A phenylalanine, set on a helix among acidic and basic neighbours, marks this site on a PqqD family protein from unclassified Theionarchaea. The binder was a nanobody, numbered sequentially along its chain. All structures and binding outcomes here were computed, and none was measured.

Target sequence: MEHDYKPKKTDRLISREEDENLLIFDPDTGSIKVLNETAALIWNSIDEKNSVKDIVDIICRENPDEDRKTIEEDVLRFLRDLQEHSYIEE

Starting nanobody: QVQLVEYGGGSVQAGGYLRLSCVASGSISDFVAVGWYRQAPGKERELVASIGRLGKTDYADSVKGRFTISRDNAKNTVYLQMNSLKPEDTAVYYCAAQPSYLSTERYWGQGTQVTVSS

Structure prediction before any mutation:
Amino acid sequence: MEHDYKPKKTDRLISREEDENLLIFDPDTGSIKVLNETAALIWNSIDEKNSVKDIVDIICRENPDEDRKTIEEDVLRFLRDLQEHSYIEE
Amino acid sequence: QVQLVEYGGGSVQAGGYLRLSCVASGSISDFVAVGWYRQAPGKERELVASIGRLGKTDYADSVKGRFTISRDNAKNTVYLQMNSLKPEDTAVYYCAAQPSYLSTERYWGQGTQVTVSS
């Protein structure tokens, strides 16, 4: 996954904030996913304008004591998971 | 397959403290979150505390300010420091590991009994 790639959320998904978590409902499968605070921040940063690099930068700003390489690996793993679930488009 | 083993359960009087530990057979740094759930008799299993790969913590409202989660990646161990224990904290405490942010599966330990008497 290239750093200049700009992910786009799949339009069918319905999301709702619940306390400190974010719920994603997929009406095609009936599944509900619960995103913790970190995953929710990544998800909310997916807007067709932010590249992978921009998303990593956002997470780094919110986690200044954490190593950038660790954050990058975490963001990339999550984006791949979203892609595998068809939660983001190609 | 990852195995999780809990230690440190036992009986204490109200106002006391316990420290639980959970030792993983694999690297806990590979999980996006590790944490503790508890289940009292006749109740559903509930989240107590979790710590994310990036160090963010999440606590049930009922334990905020009393319980502290931490981890030691070098020892593949997650800790739960439980202070100011109350009878309502009585439950089986389970260690859990979340392999990915979208995973509905968790790896679970066998559980350790915590009993708080008044």

That phenylalanine is the target's F78. Each round changed nanobody residues in the incumbent, the best design so far; the residues they contacted belong to the target.

## Round 1: D58N+Y101F

In CDR2, D58 lay near the target's like-charged E20. In CDR3, Y101 rested against N36, T38, A39, D74 and F78, hydrogen bonding to D74. Predicted recognition was far poorer than the incumbent's. No reliable pose emerged; losing the tyrosine hydroxyl may have mattered in this setting.

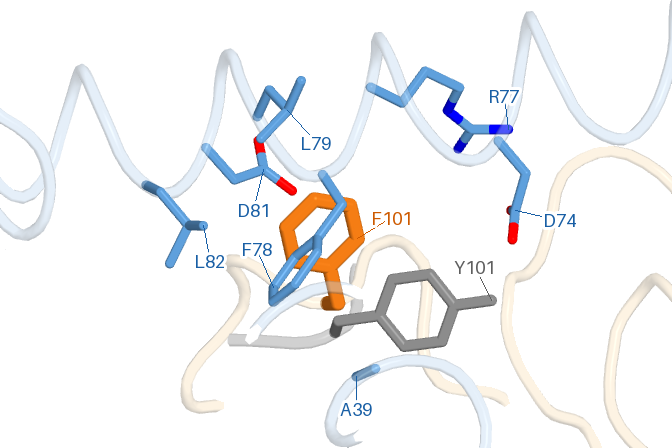
Y101F overlaid on the incumbent's pose near A39, D74 and F78, with the old side chain gray, the new orange and target residues blue. In every panel, a dashed line is a polar contact in that particular model; only those that persist from model to model count as bonds in the text.

## Round 2: D30S+Y101I+L102F

D30, in CDR1, made a backbone hydrogen bond to target R77. Y101 lay against F78, and L102 against K33, F78, D81, L82 and H85. The prediction was a large regression. With no dependable pose, I can only suspect that reshaping both CDR3 side chains spoiled their fit.

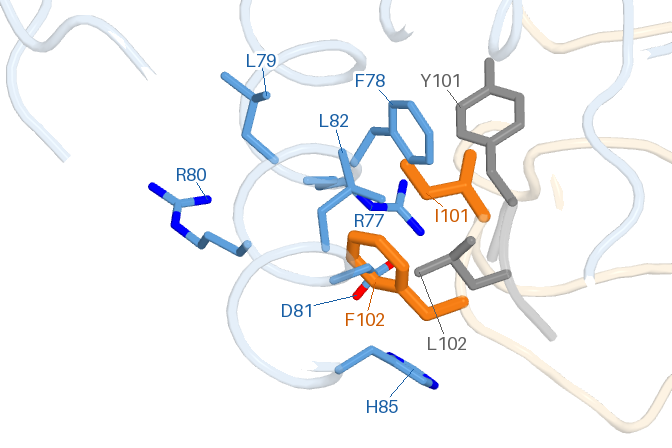
Y101I and L102F overlaid on the incumbent's pose near F78, D81, L82 and H85.

## Round 3: L54I+Y101N

L54, in CDR2, touched target I71 and D74, and Y101 also reached D74. The pair gave a much worse predicted binder, which could not be placed confidently. Asparagine offers hydrogen bonds but probably cannot replace a ring against F78.

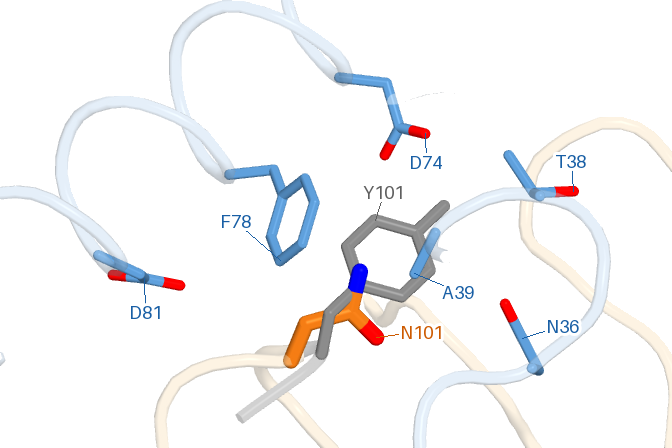
Y101N overlaid on the incumbent's pose near N36, D74 and F78.

## Round 4: R53G+Y101L

R53, in CDR2, formed salt bridges with target E73 and D74 but lay near R77; Y101 sat against F78. Modelled recognition was poorer than the incumbent's, and the pose was uncertain. Losing the salt bridges, the ring or both could account for it.

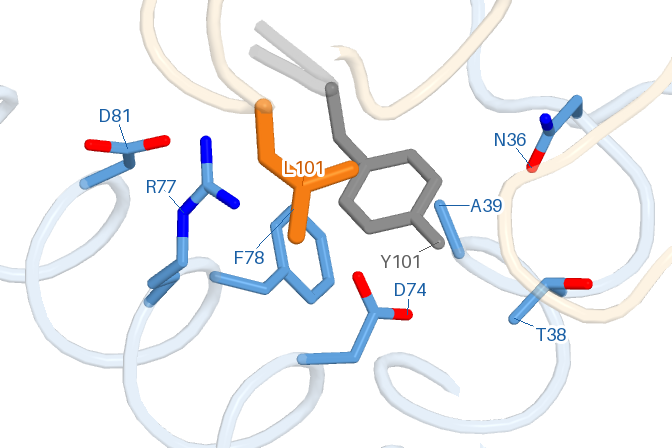
Y101L overlaid on the incumbent's pose near T38, D74 and F78.

## Round 5: L54W+K56R

L54 leaned on target I71 and D74, while nearby K56 only grazed E37, T38, E62 and N63. The prediction improved on the incumbent, and both changes were kept.

W54 spread across T38, I42, I59, N63, E66, I71 and D74, hydrogen bonding to D74. R56 made a salt bridge with E37 and a hydrogen bond to N63. The indole seemed to fill a pocket too large for leucine, with arginine securing its polar rim.

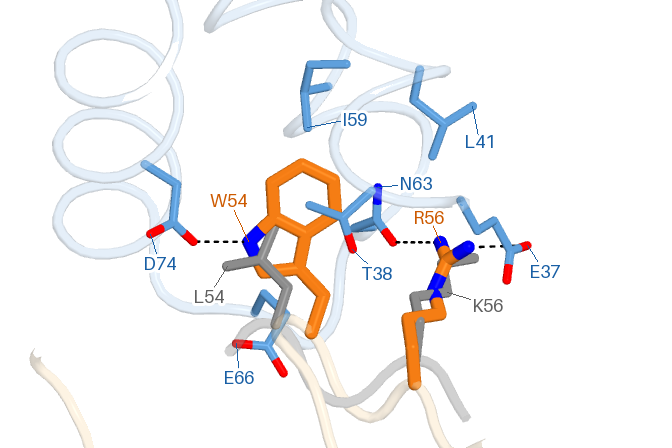
L54W and K56R with target E37, T38, I59, N63 and D74.

## Round 6: D30L+L102P

D30 held target R77 through a backbone bond, and L102 lay in the patch around F78, L82, H85 and Y87. This was a far worse predicted binder, without a credible pose. Proline restricts the backbone and lacks an amide hydrogen, so it may have distorted CDR3.

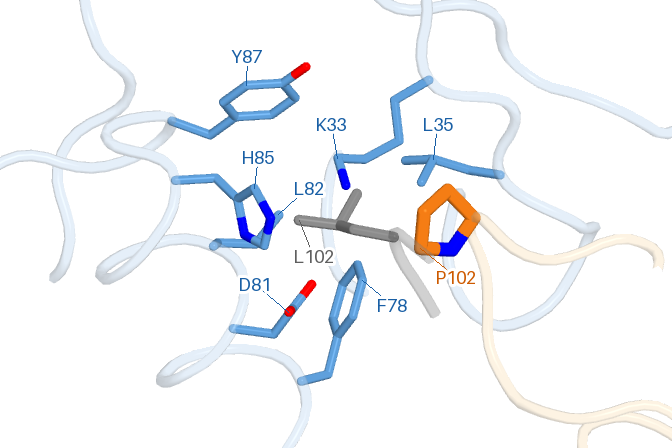
L102P overlaid on the incumbent's pose near F78, L82, H85 and Y87.

## Round 7: S100D+Y101F+L102M

In CDR3, S100 brushed target D81, Y101 now touched N36, T38, A39 and F78, and L102 occupied its patch. Predicted recognition improved, and all three changes were carried forward.

D100 formed a salt bridge with R77, plausibly outweighing its proximity to D81. F101 met T38, A39, D74, R77 and F78, while M102 kept leucine's partners. Y101 had already lost its bond to D74 in the incumbent, which may explain why phenylalanine was tolerated here.

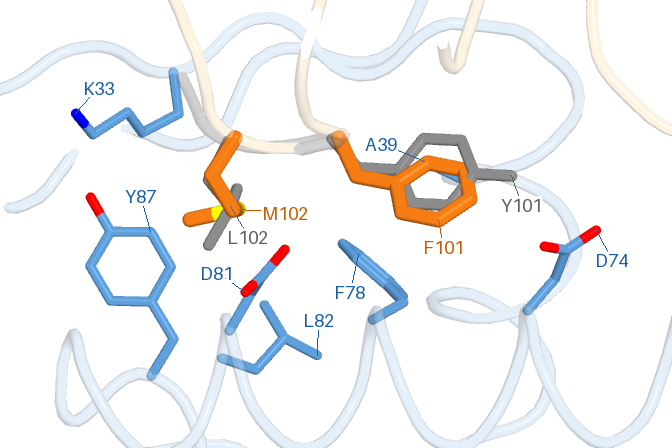
Y101F and L102M with target K33, A39, F78, L82 and Y87.

## Round 8: D30N+R56L+M102L

D30 bonded to target R77, R56 held E37 and N63, and M102 lay against L82, H85 and Y87. The model gave a large regression and no trustworthy pose. Leucine cannot make R56's polar bonds, a plausible cost, though the other changes may have contributed.

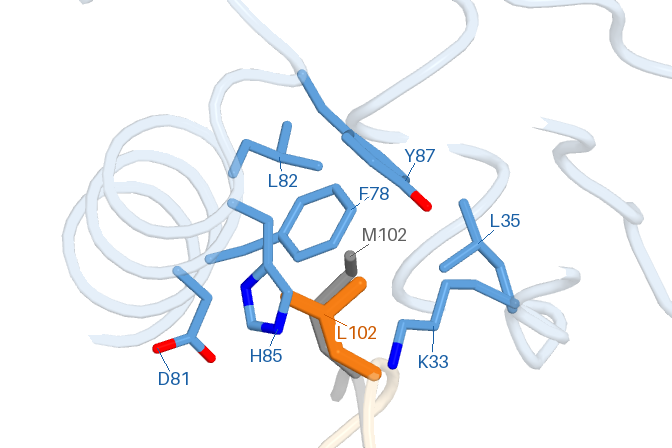
M102L overlaid on the incumbent's pose near F78, L82, H85 and Y87.

## Round 9: D30Q+V32W+D58Y

D30 bonded to target R77, V32 in CDR1 skimmed N36 and R77, and D58 lay near E20. The result was a worse predicted binder.

Q30 kept the backbone bond, and Y58 found no stable partner. W32 reached T38, I42 and F78, while F101 traded T38, D74 and R77 for L35 and L82. The indole may have crowded its neighbour.

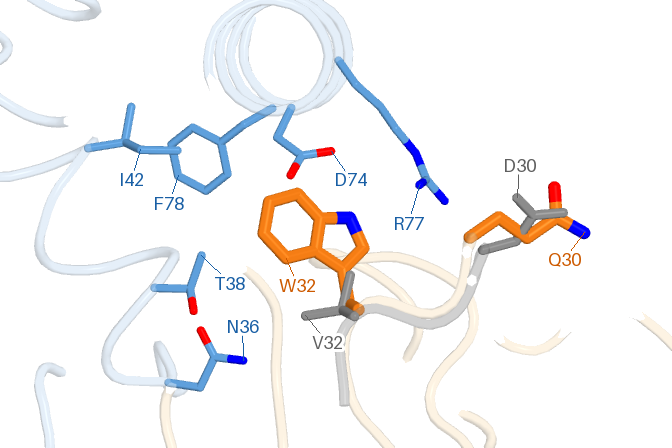
V32W and D30Q with target T38, I42, R77 and F78.

## Round 10: V32L+R53V+W54Y

V32 had little contact, R53 engaged target T38 and D74, and W54 filled the pocket around I42, I59 and I71. Predicted recognition was far poorer, with no settled pose. Tyrosine probably could not reproduce the indole's fit, and the salt bridge to D74 was removed as well.

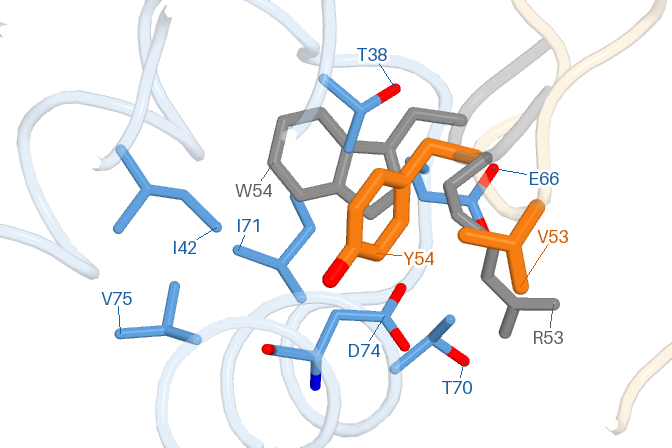
W54Y and R53V overlaid on the incumbent's pose near T38, I42, I71 and D74.

## Round 11: W54F+M102L

W54 sat in its pocket, hydrogen bonded to target D74, and M102 lay beside L82 and H85. The prediction was a severe regression, with an unreliable pose. Phenylalanine is smaller and lacks the indole NH. Leucine had served at 102 earlier, so I suspect position 54, although M102L also featured in round 8.

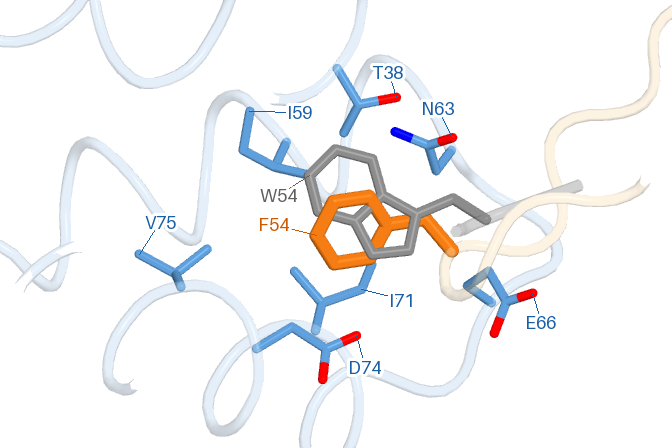
W54F with target T38, I59, I71 and D74.

## Round 12: D30Q+F101Y

D30 bonded to target R77, and F101 touched T38, A39, D74, R77 and F78. These changes made a worse predicted binder.

Q30 kept the backbone bond and Y101 regained its bond to D74, but R53 lost T38 and came near R77, while W54 lost L41. The hydroxyl may have unsettled CDR2, though D30Q, shared with round 9, could also be responsible.

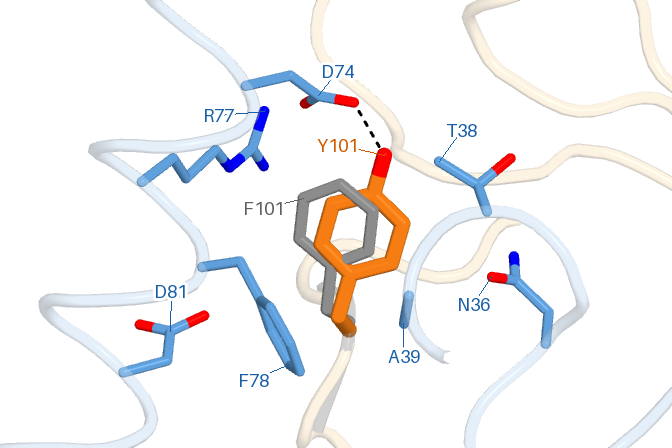
F101Y with target N36, T38, D74 and F78.

## Round 13: D30K+D58N

D30 held target R77 through a backbone bond, and D58 faced E20. Modelled recognition improved, giving a new incumbent.

K30 preserved the bond, N58 settled against E20, R56 gained L41, and D100 no longer lay close to D81. Shedding negative charge probably suited this largely acidic surface.

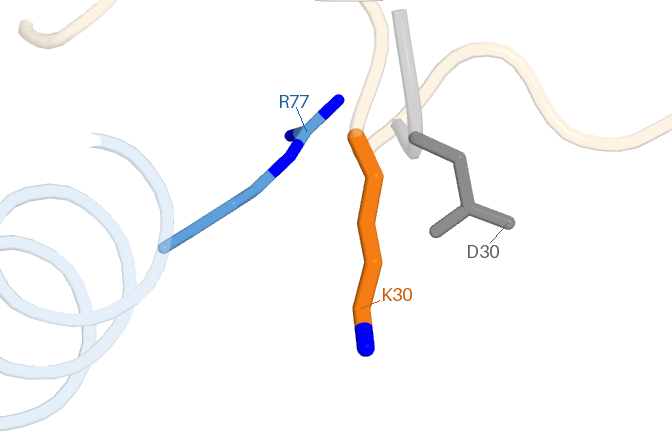
D30K with target R77.

## Round 14: K30R+V32Y+R53L

K30 bonded to target R77, V32 scarcely reached N36 and R77, and R53 touched T38 and paired with D74. The prediction was an improvement, and this became the incumbent.

R30 took over the salt bridge to D74, while L53 lay against T38 and D74 with a backbone bond to T38. Y32 hydrogen bonded to N36 and met A39 and F78, and F101 shifted toward K33. The loops seemed to have exchanged duties, keeping D74 paired while adding packing.

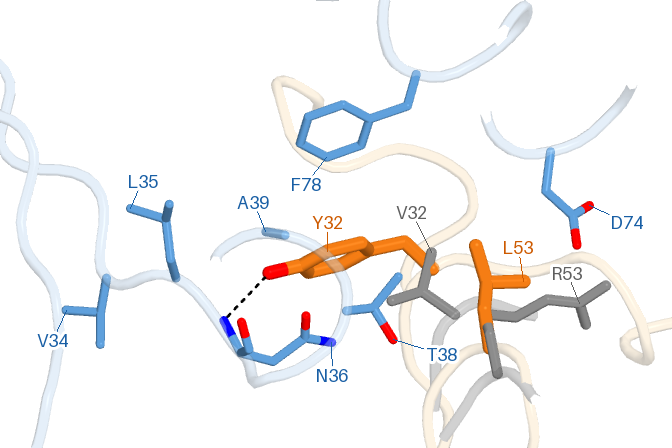
V32Y and R53L with target N36, T38, A39, D74 and F78.

## Round 15: L53D+D100N+F101S

L53 rested on target T38 and D74, D100 paired with R77, and F101 touched K33, L35, A39, F78 and L82. This was a much worse predicted binder, lacking a convincing pose. An acid beside D74, a lost salt bridge and a missing ring were all plausible causes.

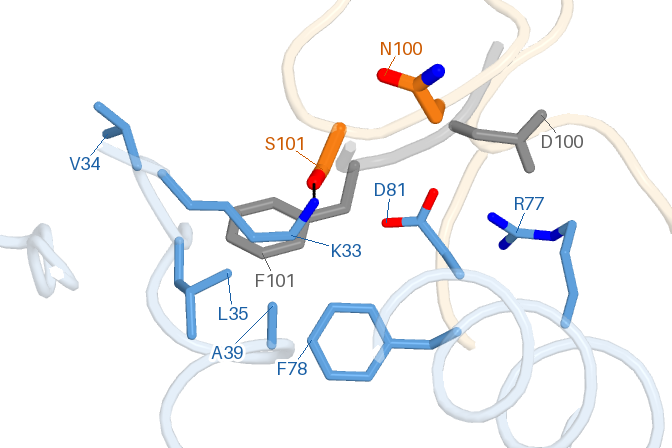
F101S and D100N with target L35, A39, R77 and F78.

## Round 16: R30K+Y32S

R30 engaged target D74 and R77, while Y32 bonded to N36 and touched A39 and F78. Predicted recognition was about equal, so the incumbent stayed.

K30 kept the salt bridge but lost R77, and S32 hardly reached N36. The binder's F31 picked up N36, D74 and R77, perhaps compensating for the tyrosine.

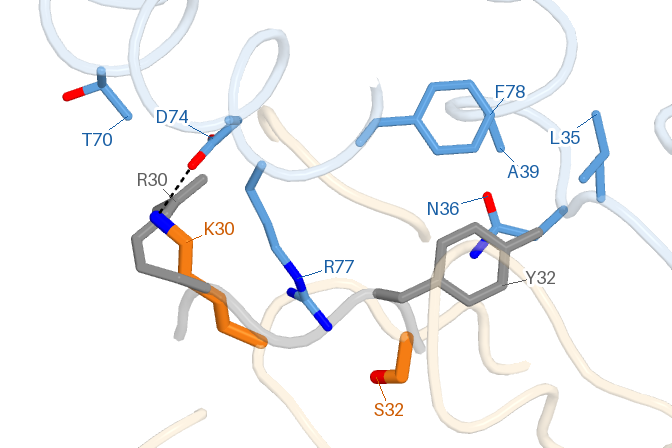
Y32S and R30K with target N36, D74, R77 and F78.

## Round 17: F101Y+M102Y

F101 lay among target L35, A39, F78 and L82; M102 touched H85 and Y87 and made backbone bonds to K33 and D81. The prediction was a large regression.

The pose shifted. Y101 made a backbone bond with N36 and Y102 bonded to D81 and H85, but R30 lost its bond to R77 and Y32 lost bonds to N36. The added bulk probably displaced the binder.

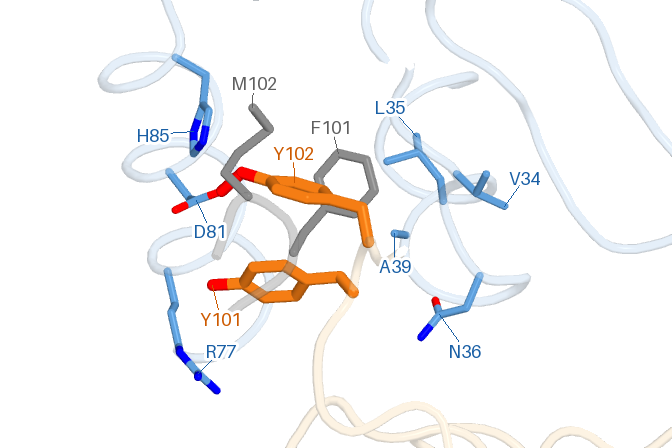
F101Y and M102Y with target L35, N36, D81 and H85.

## What the target wants

The round 14 design was best overall, with a confidently modelled interface and far better predicted binding than the start.

Final nanobody: QVQLVEYGGGSVQAGGYLRLSCVASGSISRFYAVGWYRQAPGKERELVASIGLWGRTNYADSVKGRFTISRDNAKNTVYLQMNSLKPEDTAVYYCAAQPDFMSTERYWGQGTQVTVSS

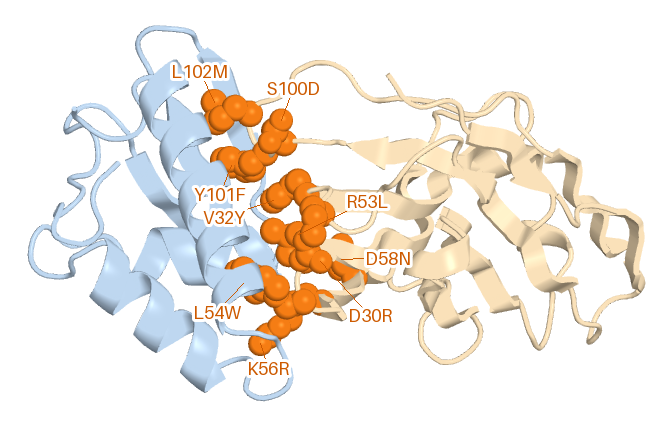
The final complex, target pale blue and binder pale orange, with side chains that differ from the start as orange spheres.

No change was tested alone, so individual roles remain inferences. The predictions favor tryptophan at binder position 54, filling the target's I42, I59 and I71 pocket and bonding to D74. They favor a ring at 101 against F78, phenylalanine in the later designs, with flexible methionine at 102 beside H85 and Y87.

Around that core, they favor arginine at 56 for target E37, aspartate at 100 for R77, and neutral asparagine at 58 near E20. Target D74 had a basic partner in every incumbent, and arginine or lysine at 30 could take that role, with leucine at 53. Tyrosine at 32 fitted against N36 but appeared replaceable.

The predictions argue against smaller rings at 54, non-aromatic residues at 101, proline or bulky rings at 102, and an acid facing D74.